# Side-chain chemistry of a minibinder for an Artemisia annua protein

A surface that mixes aromatic and aliphatic side chains with charged ones poses a chemical problem: a binder must cover the nonpolar groups without stripping water from polar groups it cannot pair with. The largely helical site studied here was such a surface. It belonged to a protein from Artemisia annua annotated as an RNA-directed DNA polymerase, reverse transcriptase zinc-binding domain protein, and the sequence used may represent a single domain.

Target sequence: MGPSKEEETRDHCFFICPIIKIIWFRIWNWWDAPSSFNPSLLNIISGNFGFFKDKWGIKLFQAVCFTSIWHIWNWRNKICHASSEDERIAFRNEDIFPLIQRTSLLWASNRASNNRFSWKHWIHNSADLNTS

Starting binder: SEMKQLIAALRIYIRDLKAAIKQLEAQGPSEENREDIMIFKEQAAFYQKLLEDFEEEDAEEEAEESQ

In silico complex, binder last:
């Protein structure tokens, strides 16, 4: 049997909706994650990303995924609570991917003891940013 | 179980967020630090609620197994 019914409902909300899947495909492409890896709360929270070479890469990608879940939740809440149809359309058309990249850079910068992370390095392939 | 592994992993991520908040607070006040602290606090609050949901689900599963 798969995950609980409550976990399946949360997985649908965060991962399966077609617009949200596009965001996850962009994240996967950004980190060169294999297309066979399916994002889910279980997979992300557990940190079982078998395609990284070291624990630091795993922690970085996991933080990107946690950041993404949080931004998707905020984005959905904005759409749900929009005061007009025009506002709802504007929120729905908002590209949250750059916000995900910026917020996750904040996390990465706080975990590194120096300013080795630049915006340009971060957005072009963060999997190459191996700092020990 | 998988649920207990999820709970343990969430506790670690929340601890990491709280540690980042403490490090930023120790650096002293600044406009940039204020926003960064707020972002981490909002994430920590979100994931704390998720953790509580998982803890409640785990307790319900144990109760059902006892019956």
């Amino acid at each position: 049997m798969g995950p609980s019914k409550e976990e399946e409902t949360r997985d649908h909300c965060f991962f399966i909706c077609p617009i949200i899947k596009i965001i996850w495909f962009r994240i996967w492409n950004w980190w060169d994650a294999p297309s066979s890896f399916n994002p889910s709360l279980l997979n992300i929270i557990s940190g079982n990303f078998g395609f990284f070479k070291d624990k630091w890469g795993i922690k970085l990608f996991q933080a990107v995924c946690f950041t993404s879940i949080w931004h998707i939740w905020n984005w959905r809440n904005k759409i749900c609570h929009a005061s007009s149809e025009d506002e709802r359309i504007a929120f729905r058309n908002e590209d949250i991917f750059p916000l995900i990249q910026r917020t996750s850079l904040l996390w990465a910068s706080n975990r590194a003891s120096n300013n080795r992370f630049s915006w340009k390095h971060w957005i072009h392939n963060s999997a190459d940013l191996n700092t020990s | 179980s998988e649920m207990k592994q999820l709970i343990a992993a969430l506790r670690i991520y929340i601890r990491d967020l709280k540690a980042a908040i403490k490090q930023l607070e120790a650096q002293g006040p600044s406009e940039e630090n204020r926003e960064d602290i707020m972002i981490f606090k909002e994430q920590a609050a979100f994931y704390q609620k998720l953790l509580e949901d998982f803890e409640e689900e785990d307790a319900e599963e144990e109760a059902e197994e006892s019956q």

The 67-residue binder met the target through two helices. Each mutant was built on, and compared with, the best design up to that point, called the current lead. All structures and outcomes below are unverified predictions from a structural model, not measurements.

## Along the second helix

With Ile39Gln, the binder was expected to bind more tightly, and this mutant became the current lead. Isoleucine had rested against target Trp70. Glutamine kept that contact and also reached target Thr103, forming a hydrogen bond, while binder Gln27 gained one to target Asn110. The amide probably suited a spot where an aromatic ring lay beside a hydroxyl group.

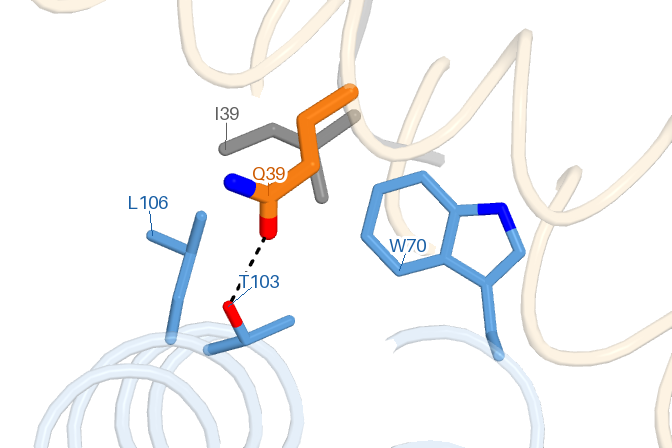
Binder Ile39Gln with target Trp70, Thr103 and Leu106, showing the old side chain in gray, the new one in orange and target residues in blue. These views use one predicted model apiece and draw its polar contacts as dashes; a bond that most other predictions lack is treated as absent in the text.

The model suggested that Phe54Tyr raised affinity, and it too was carried forward. Phenylalanine had lain against target Ile45, whereas tyrosine hydrogen-bonded to target Arg10. The added hydroxyl plausibly let the ring engage the charged part of the site.

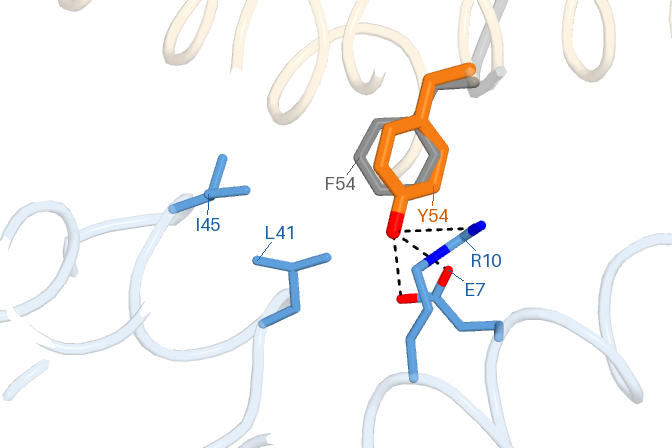
Binder Phe54Tyr with target Glu7, Arg10, Leu41 and Ile45.

In simulations of the complex, the Gln43Met mutant bound far less favorably than the current lead. Both side chains touched target Trp70, but binder Tyr13 lost contact with target Ala63, and binder Asp16 with target Trp107. Methionine may have disturbed the seating of the first helix, although the local contacts did not reveal why.

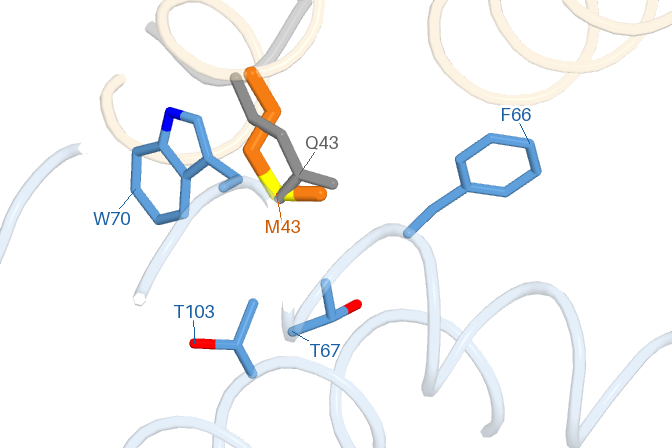
Binder Gln43Met with target Phe66, Thr67, Trp70 and Thr103.

## Nonpolar contacts on both helices

With Ala19Leu and Leu50Met together, the binder was expected to bind about as tightly as before, and neither was kept. Alanine had touched target Arg111, but the larger leucine found no stable partner. At position 50, packing against target Arg10 gave way to glancing contacts with target Arg10, Phe14 and Leu41. Neither replacement appeared to cover the target more closely.

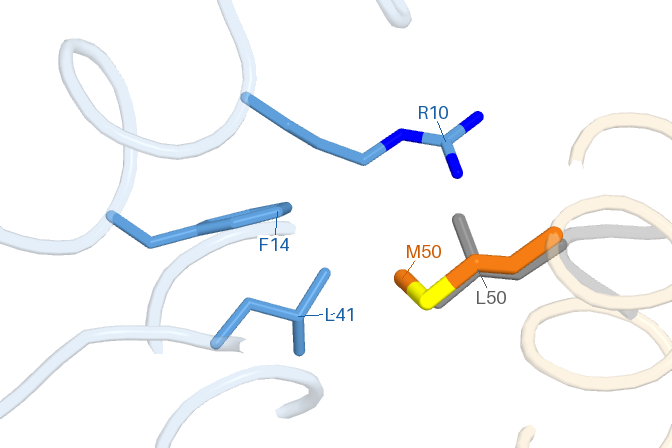
Binder Leu50Met with target Arg10, Phe14 and Leu41.

The model suggested that combining Ile12Gln and Phe46Arg left affinity much lower. Position 12 only grazed target Lys59 in either form. Phe46 had nestled among target Phe14, Ile69, Trp70 and Trp73; arginine retained the tryptophans and hydrogen-bonded to target Asn74, but lost Phe14 and Ile69. Placing a charge in this nonpolar cluster was the likelier cause, though the mutations were not tested separately.

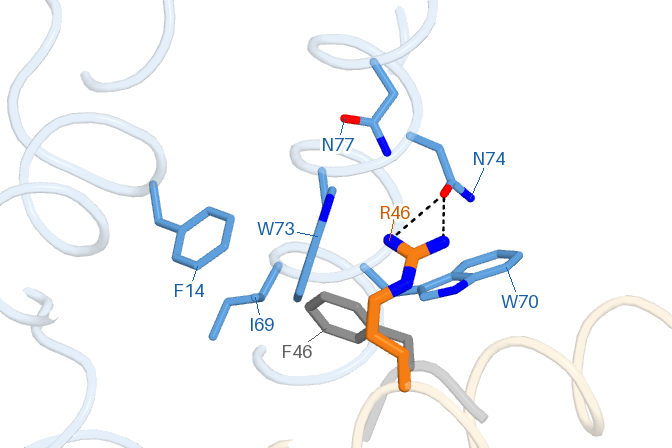
Binder Phe46Arg with target Phe14, Ile69, Trp70, Trp73, Asn74 and Asn77.

The simulated mutant carrying Tyr13Ala and Glu56Ala bound far less favorably than the current lead. Position 56 had no persistent target contact before or after. Tyr13 had spanned target Ala63, Phe66 and Trp107, whereas alanine reached only Phe66. The salt bridge from binder Asp16 to target Lys59 also broke, and binder Ala20 replaced Leu24 against target Asn110. Removing the ring probably left a gap, but the paired change prevented firm attribution.

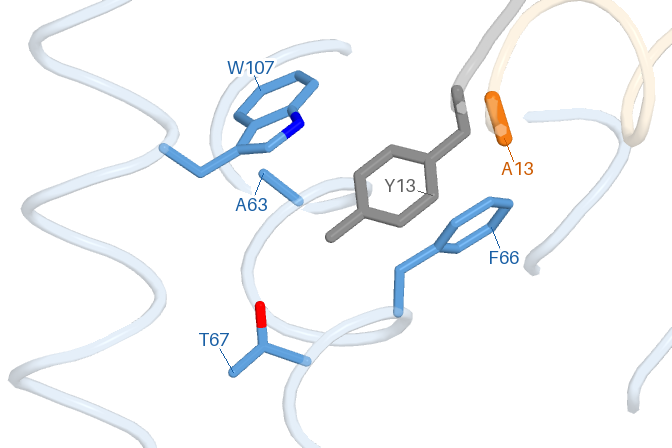
Binder Tyr13Ala with target Ala63, Phe66, Thr67 and Trp107.

## Around target Trp107 and Phe66

With Phe40Trp, the binder was expected to bind much less tightly. Either ring lay against target Leu106 and Trp107, but the first helix changed its contacts. Binder Asp16 left target Trp107, and binder Leu24 left target Leu106 and Asn110. New contacts to Asn110 from binder Ala20 and Gln23, the latter a hydrogen bond, evidently did not compensate. The larger indole may have displaced its neighbors.

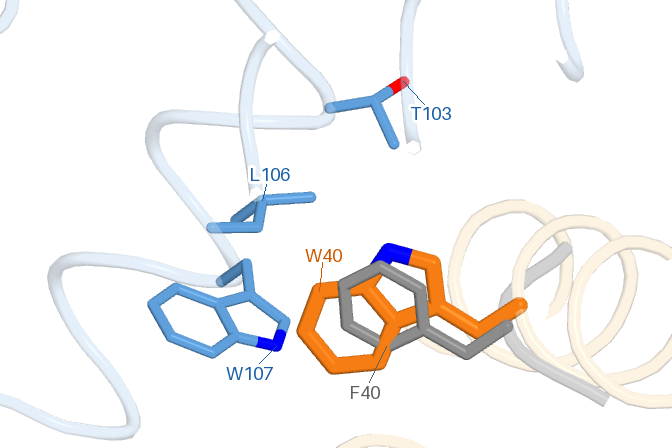
Binder Phe40Trp with target Thr103, Leu106 and Trp107.

The model suggested that Gln23Asn left affinity roughly where it was, so the current lead stood. Glutamine had touched target Asn110, and the shorter asparagine did so while adding a hydrogen bond. Such a bond may yield little when it merely replaces bonds to water.

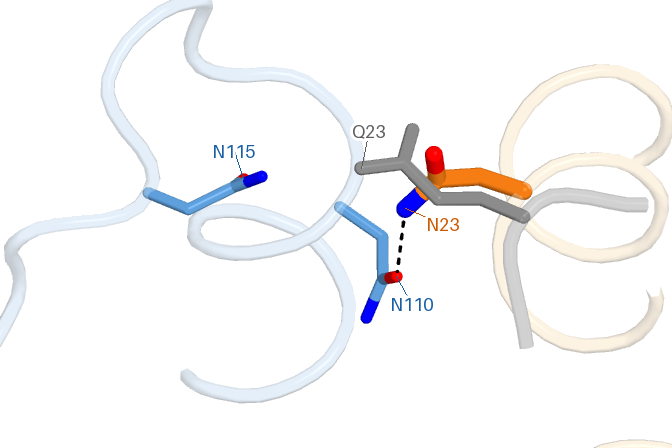
Binder Gln23Asn with target Asn110 and Asn115.

In simulations, the Tyr47Phe mutant bound far less favorably than the current lead. Tyrosine had packed against target Phe66 and hydrogen-bonded to its backbone. Phenylalanine touched target Phe66, Ile69 and Trp70 but could not form that bond, and binder Leu24 lost target Leu106. Broader nonpolar contact apparently could not replace a hydroxyl that satisfied a backbone group.

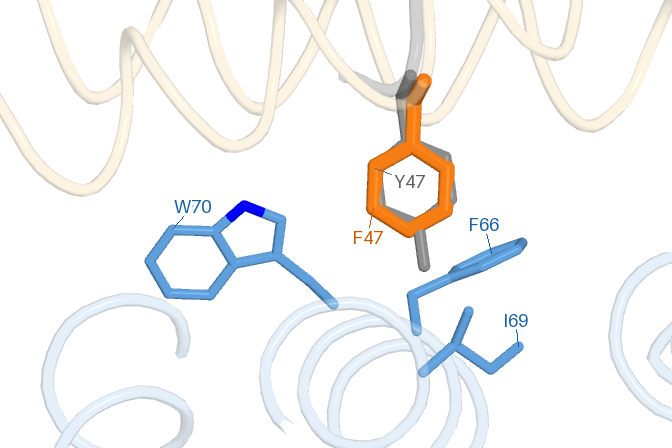
Binder Tyr47Phe with target Phe66, Ile69 and Trp70.

With Tyr13Phe, the binder was expected to bind far more weakly. The ring still met target Ala63, Phe66 and Trp107, and the only contact lost was between binder Leu24 and target Leu106. The result implied that the hydroxyl mattered as well as the ring, but the contacts did not explain how.

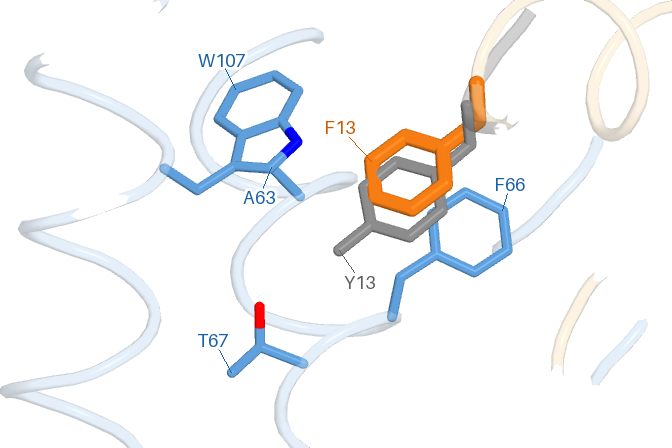
Binder Tyr13Phe with target Ala63, Phe66, Thr67 and Trp107.

## Charged side chains

The model suggested that Asp53Ser left affinity essentially unchanged, and it was not adopted. Aspartate had sat near the similarly charged target Glu6, whereas serine hydrogen-bonded to target Arg10. Binder Tyr47 gained target Ile69, and binder Leu24 lost target Leu106. Any repulsion relieved was probably weak, or offset by the other changes.

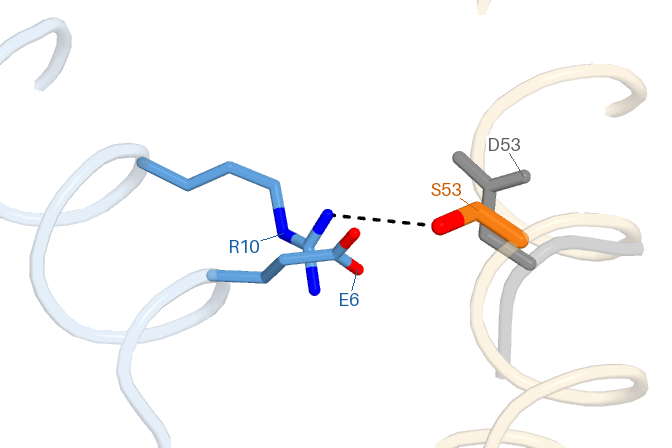
Binder Asp53Ser with target Glu6 and Arg10.

The simulated Glu32Ser mutant bound about as favorably as the current lead, which was retained. Glutamate had formed a salt bridge with target Arg102, while serine made no lasting contact. The ion pair seemed dispensable, perhaps because water screened it.

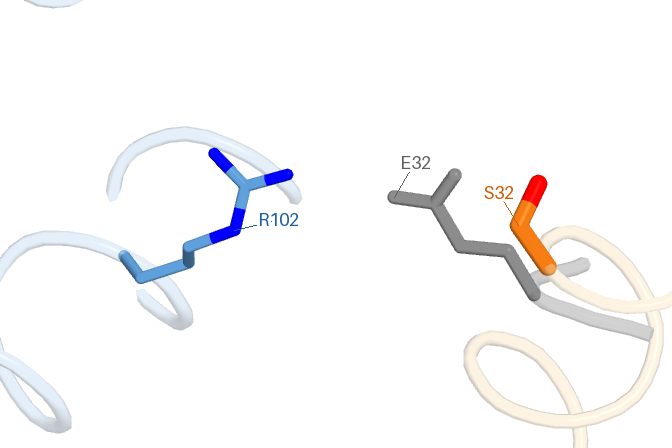
Binder Glu32Ser with target Arg102.

With Asp16Glu and Gln39Arg, the binder was expected to bind much less tightly. Glutamate preserved the aspartate's salt bridges to target Lys59 and Arg111 and its contact with target Trp107, though its packing shifted from Arg111 to Lys59. Arginine stayed against target Trp70 but lost the glutamine's hydrogen bond to target Thr103. Either the longer acid or the new positive charge could have been responsible.

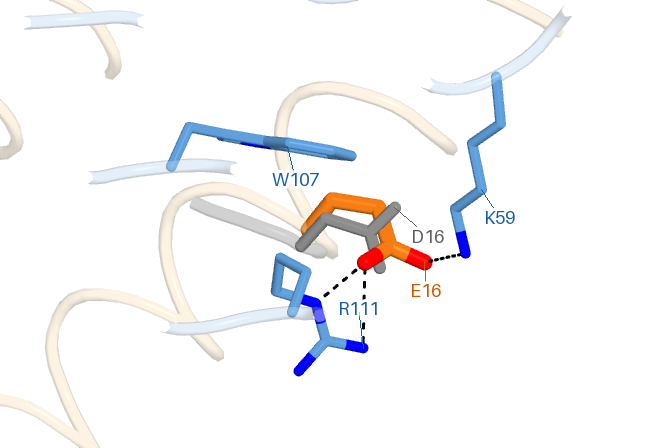
Binder Asp16Glu with target Lys59, Trp107 and Arg111.

The model suggested that Gln5Ile with Leu6Lys left affinity higher than before, and the pair entered the current lead. Gln5 had only brushed target Ile45, whereas isoleucine settled against target Ser46. Lysine kept the leucine's contacts with target Leu42 and Ile45 and added a salt bridge to target Glu7. Binder Tyr54 gained target Ile45, and binder Glu57 no longer lay near the like charge of target Glu7. Lysine's hydrocarbon stem and charged tip plausibly matched this mixed patch, but neither mutation could be credited alone.

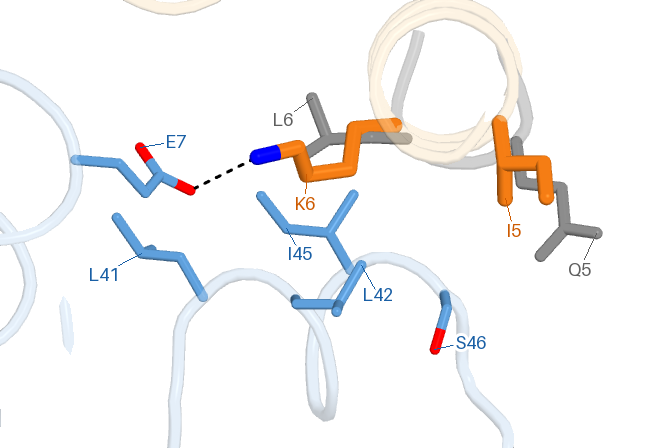
Binder Gln5Ile and Leu6Lys with target Glu7, Leu41, Leu42, Ile45 and Ser46.

## Near target Trp70, Lys59 and Ile45

In simulations, the Glu42Gly mutant bound about as favorably as the current lead and was set aside. Side-chain packing against target Trp70 was exchanged for a hydrogen bond from the binder's backbone to the same residue, and binder Asp16 lost target Trp107. The gain and losses may have balanced.

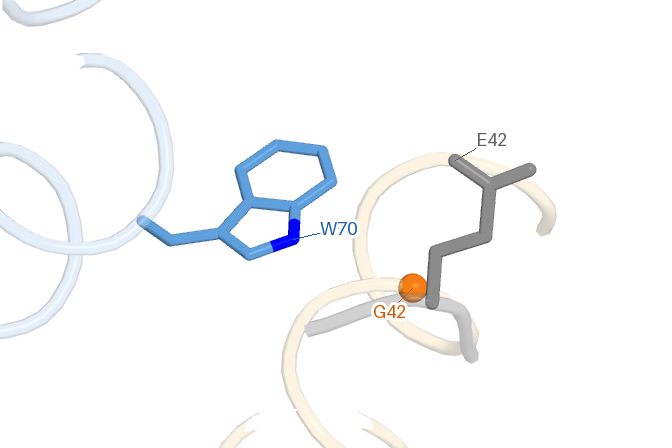
Binder Glu42Gly with target Trp70.

With Asp16Met and Gln39Ile, the binder was expected to bind far less tightly. The mutant could not be placed reliably on the target, so its contacts were unknown. Asp16 had paired with target Lys59 and Arg111 and touched Trp107, while Gln39 had rested on target Trp70. Methionine cannot form salt bridges, and the second mutation reversed an earlier predicted gain, so both may have contributed.

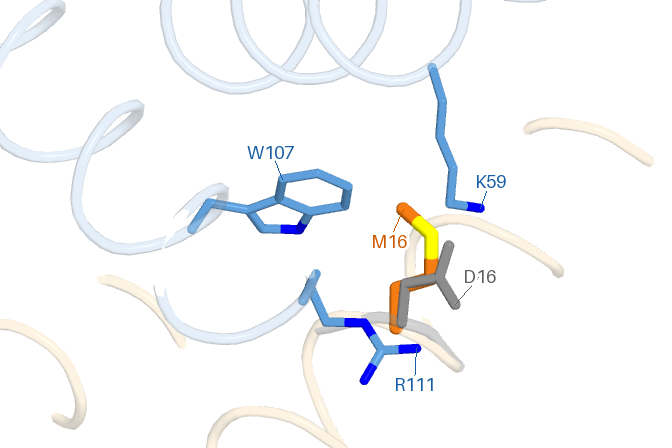
Binder Asp16Met, with the mutant laid onto the earlier design's pose, beside target Lys59, Trp107 and Arg111.

The model suggested that Ala9Gly left affinity about where it was, and it was not carried forward. Alanine's methyl group had touched target Ile45, which glycine hardly reached, and binder Asp16 lost target Trp107. The methyl apparently contributed little.

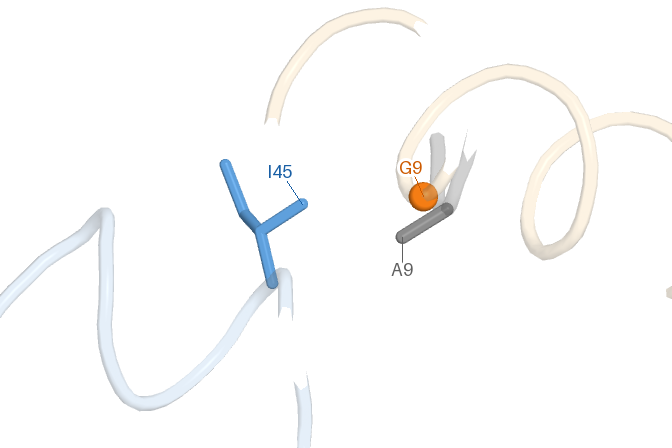
Binder Ala9Gly with target Ile45.

## The whole interface

The best design carried Gln5Ile, Leu6Lys, Ile39Gln and Phe54Tyr. It was predicted to bind far better than the starting binder, with a confidently modelled interface.

Final binder: SEMKIKIAALRIYIRDLKAAIKQLEAQGPSEENREDIMQFKEQAAFYQKLLEDYEEEDAEEEAEESQ

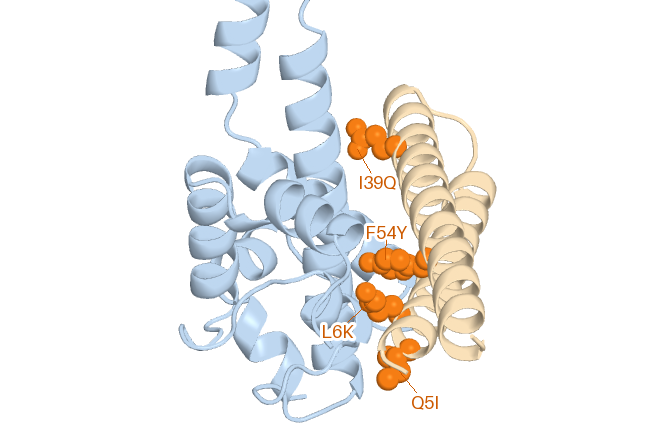
The final complex, with the target in pale blue, the binder in pale orange and side chains that differ from the start as orange spheres.

In this complex, binder Tyr54 hydrogen-bonded to target Glu7 and packed against Arg10. Binder Gln39 still touched target Trp70 but no longer bonded to Thr103, leaving the reason for its advantage uncertain.

## What the predictions favored

The predictions favored a closely fitted aromatic core on the binder: Tyr13 against target Ala63, Phe66 and Trp107; Phe40 against target Leu106 and Trp107; Tyr47 bonded to the backbone of target Phe66; and, on less direct evidence, Phe46 among target Phe14, Ile69, Trp70 and Trp73. Beside target Trp70, they favored glutamine at binder positions 39 and 43.

Around this core, they favored side chains that combined packing with a polar tip: Tyr54 near target Glu7 and Arg10, Lys6 (tested only with Ile5) near target Glu7, Leu42 and Ile45, and probably Asp16 facing target Lys59 and Arg111. Binder positions 9, 23, 32, 42 and 53 tolerated the replacements tried, as did 19 and 50 together.

The predictions argued against removing the hydroxyl of binder Tyr13 or Tyr47, enlarging Phe40 to tryptophan, or placing methionine at position 43. More tentatively, because these came in paired mutations, they disfavored arginine at binder positions 39 and 46 and replacement of Asp16.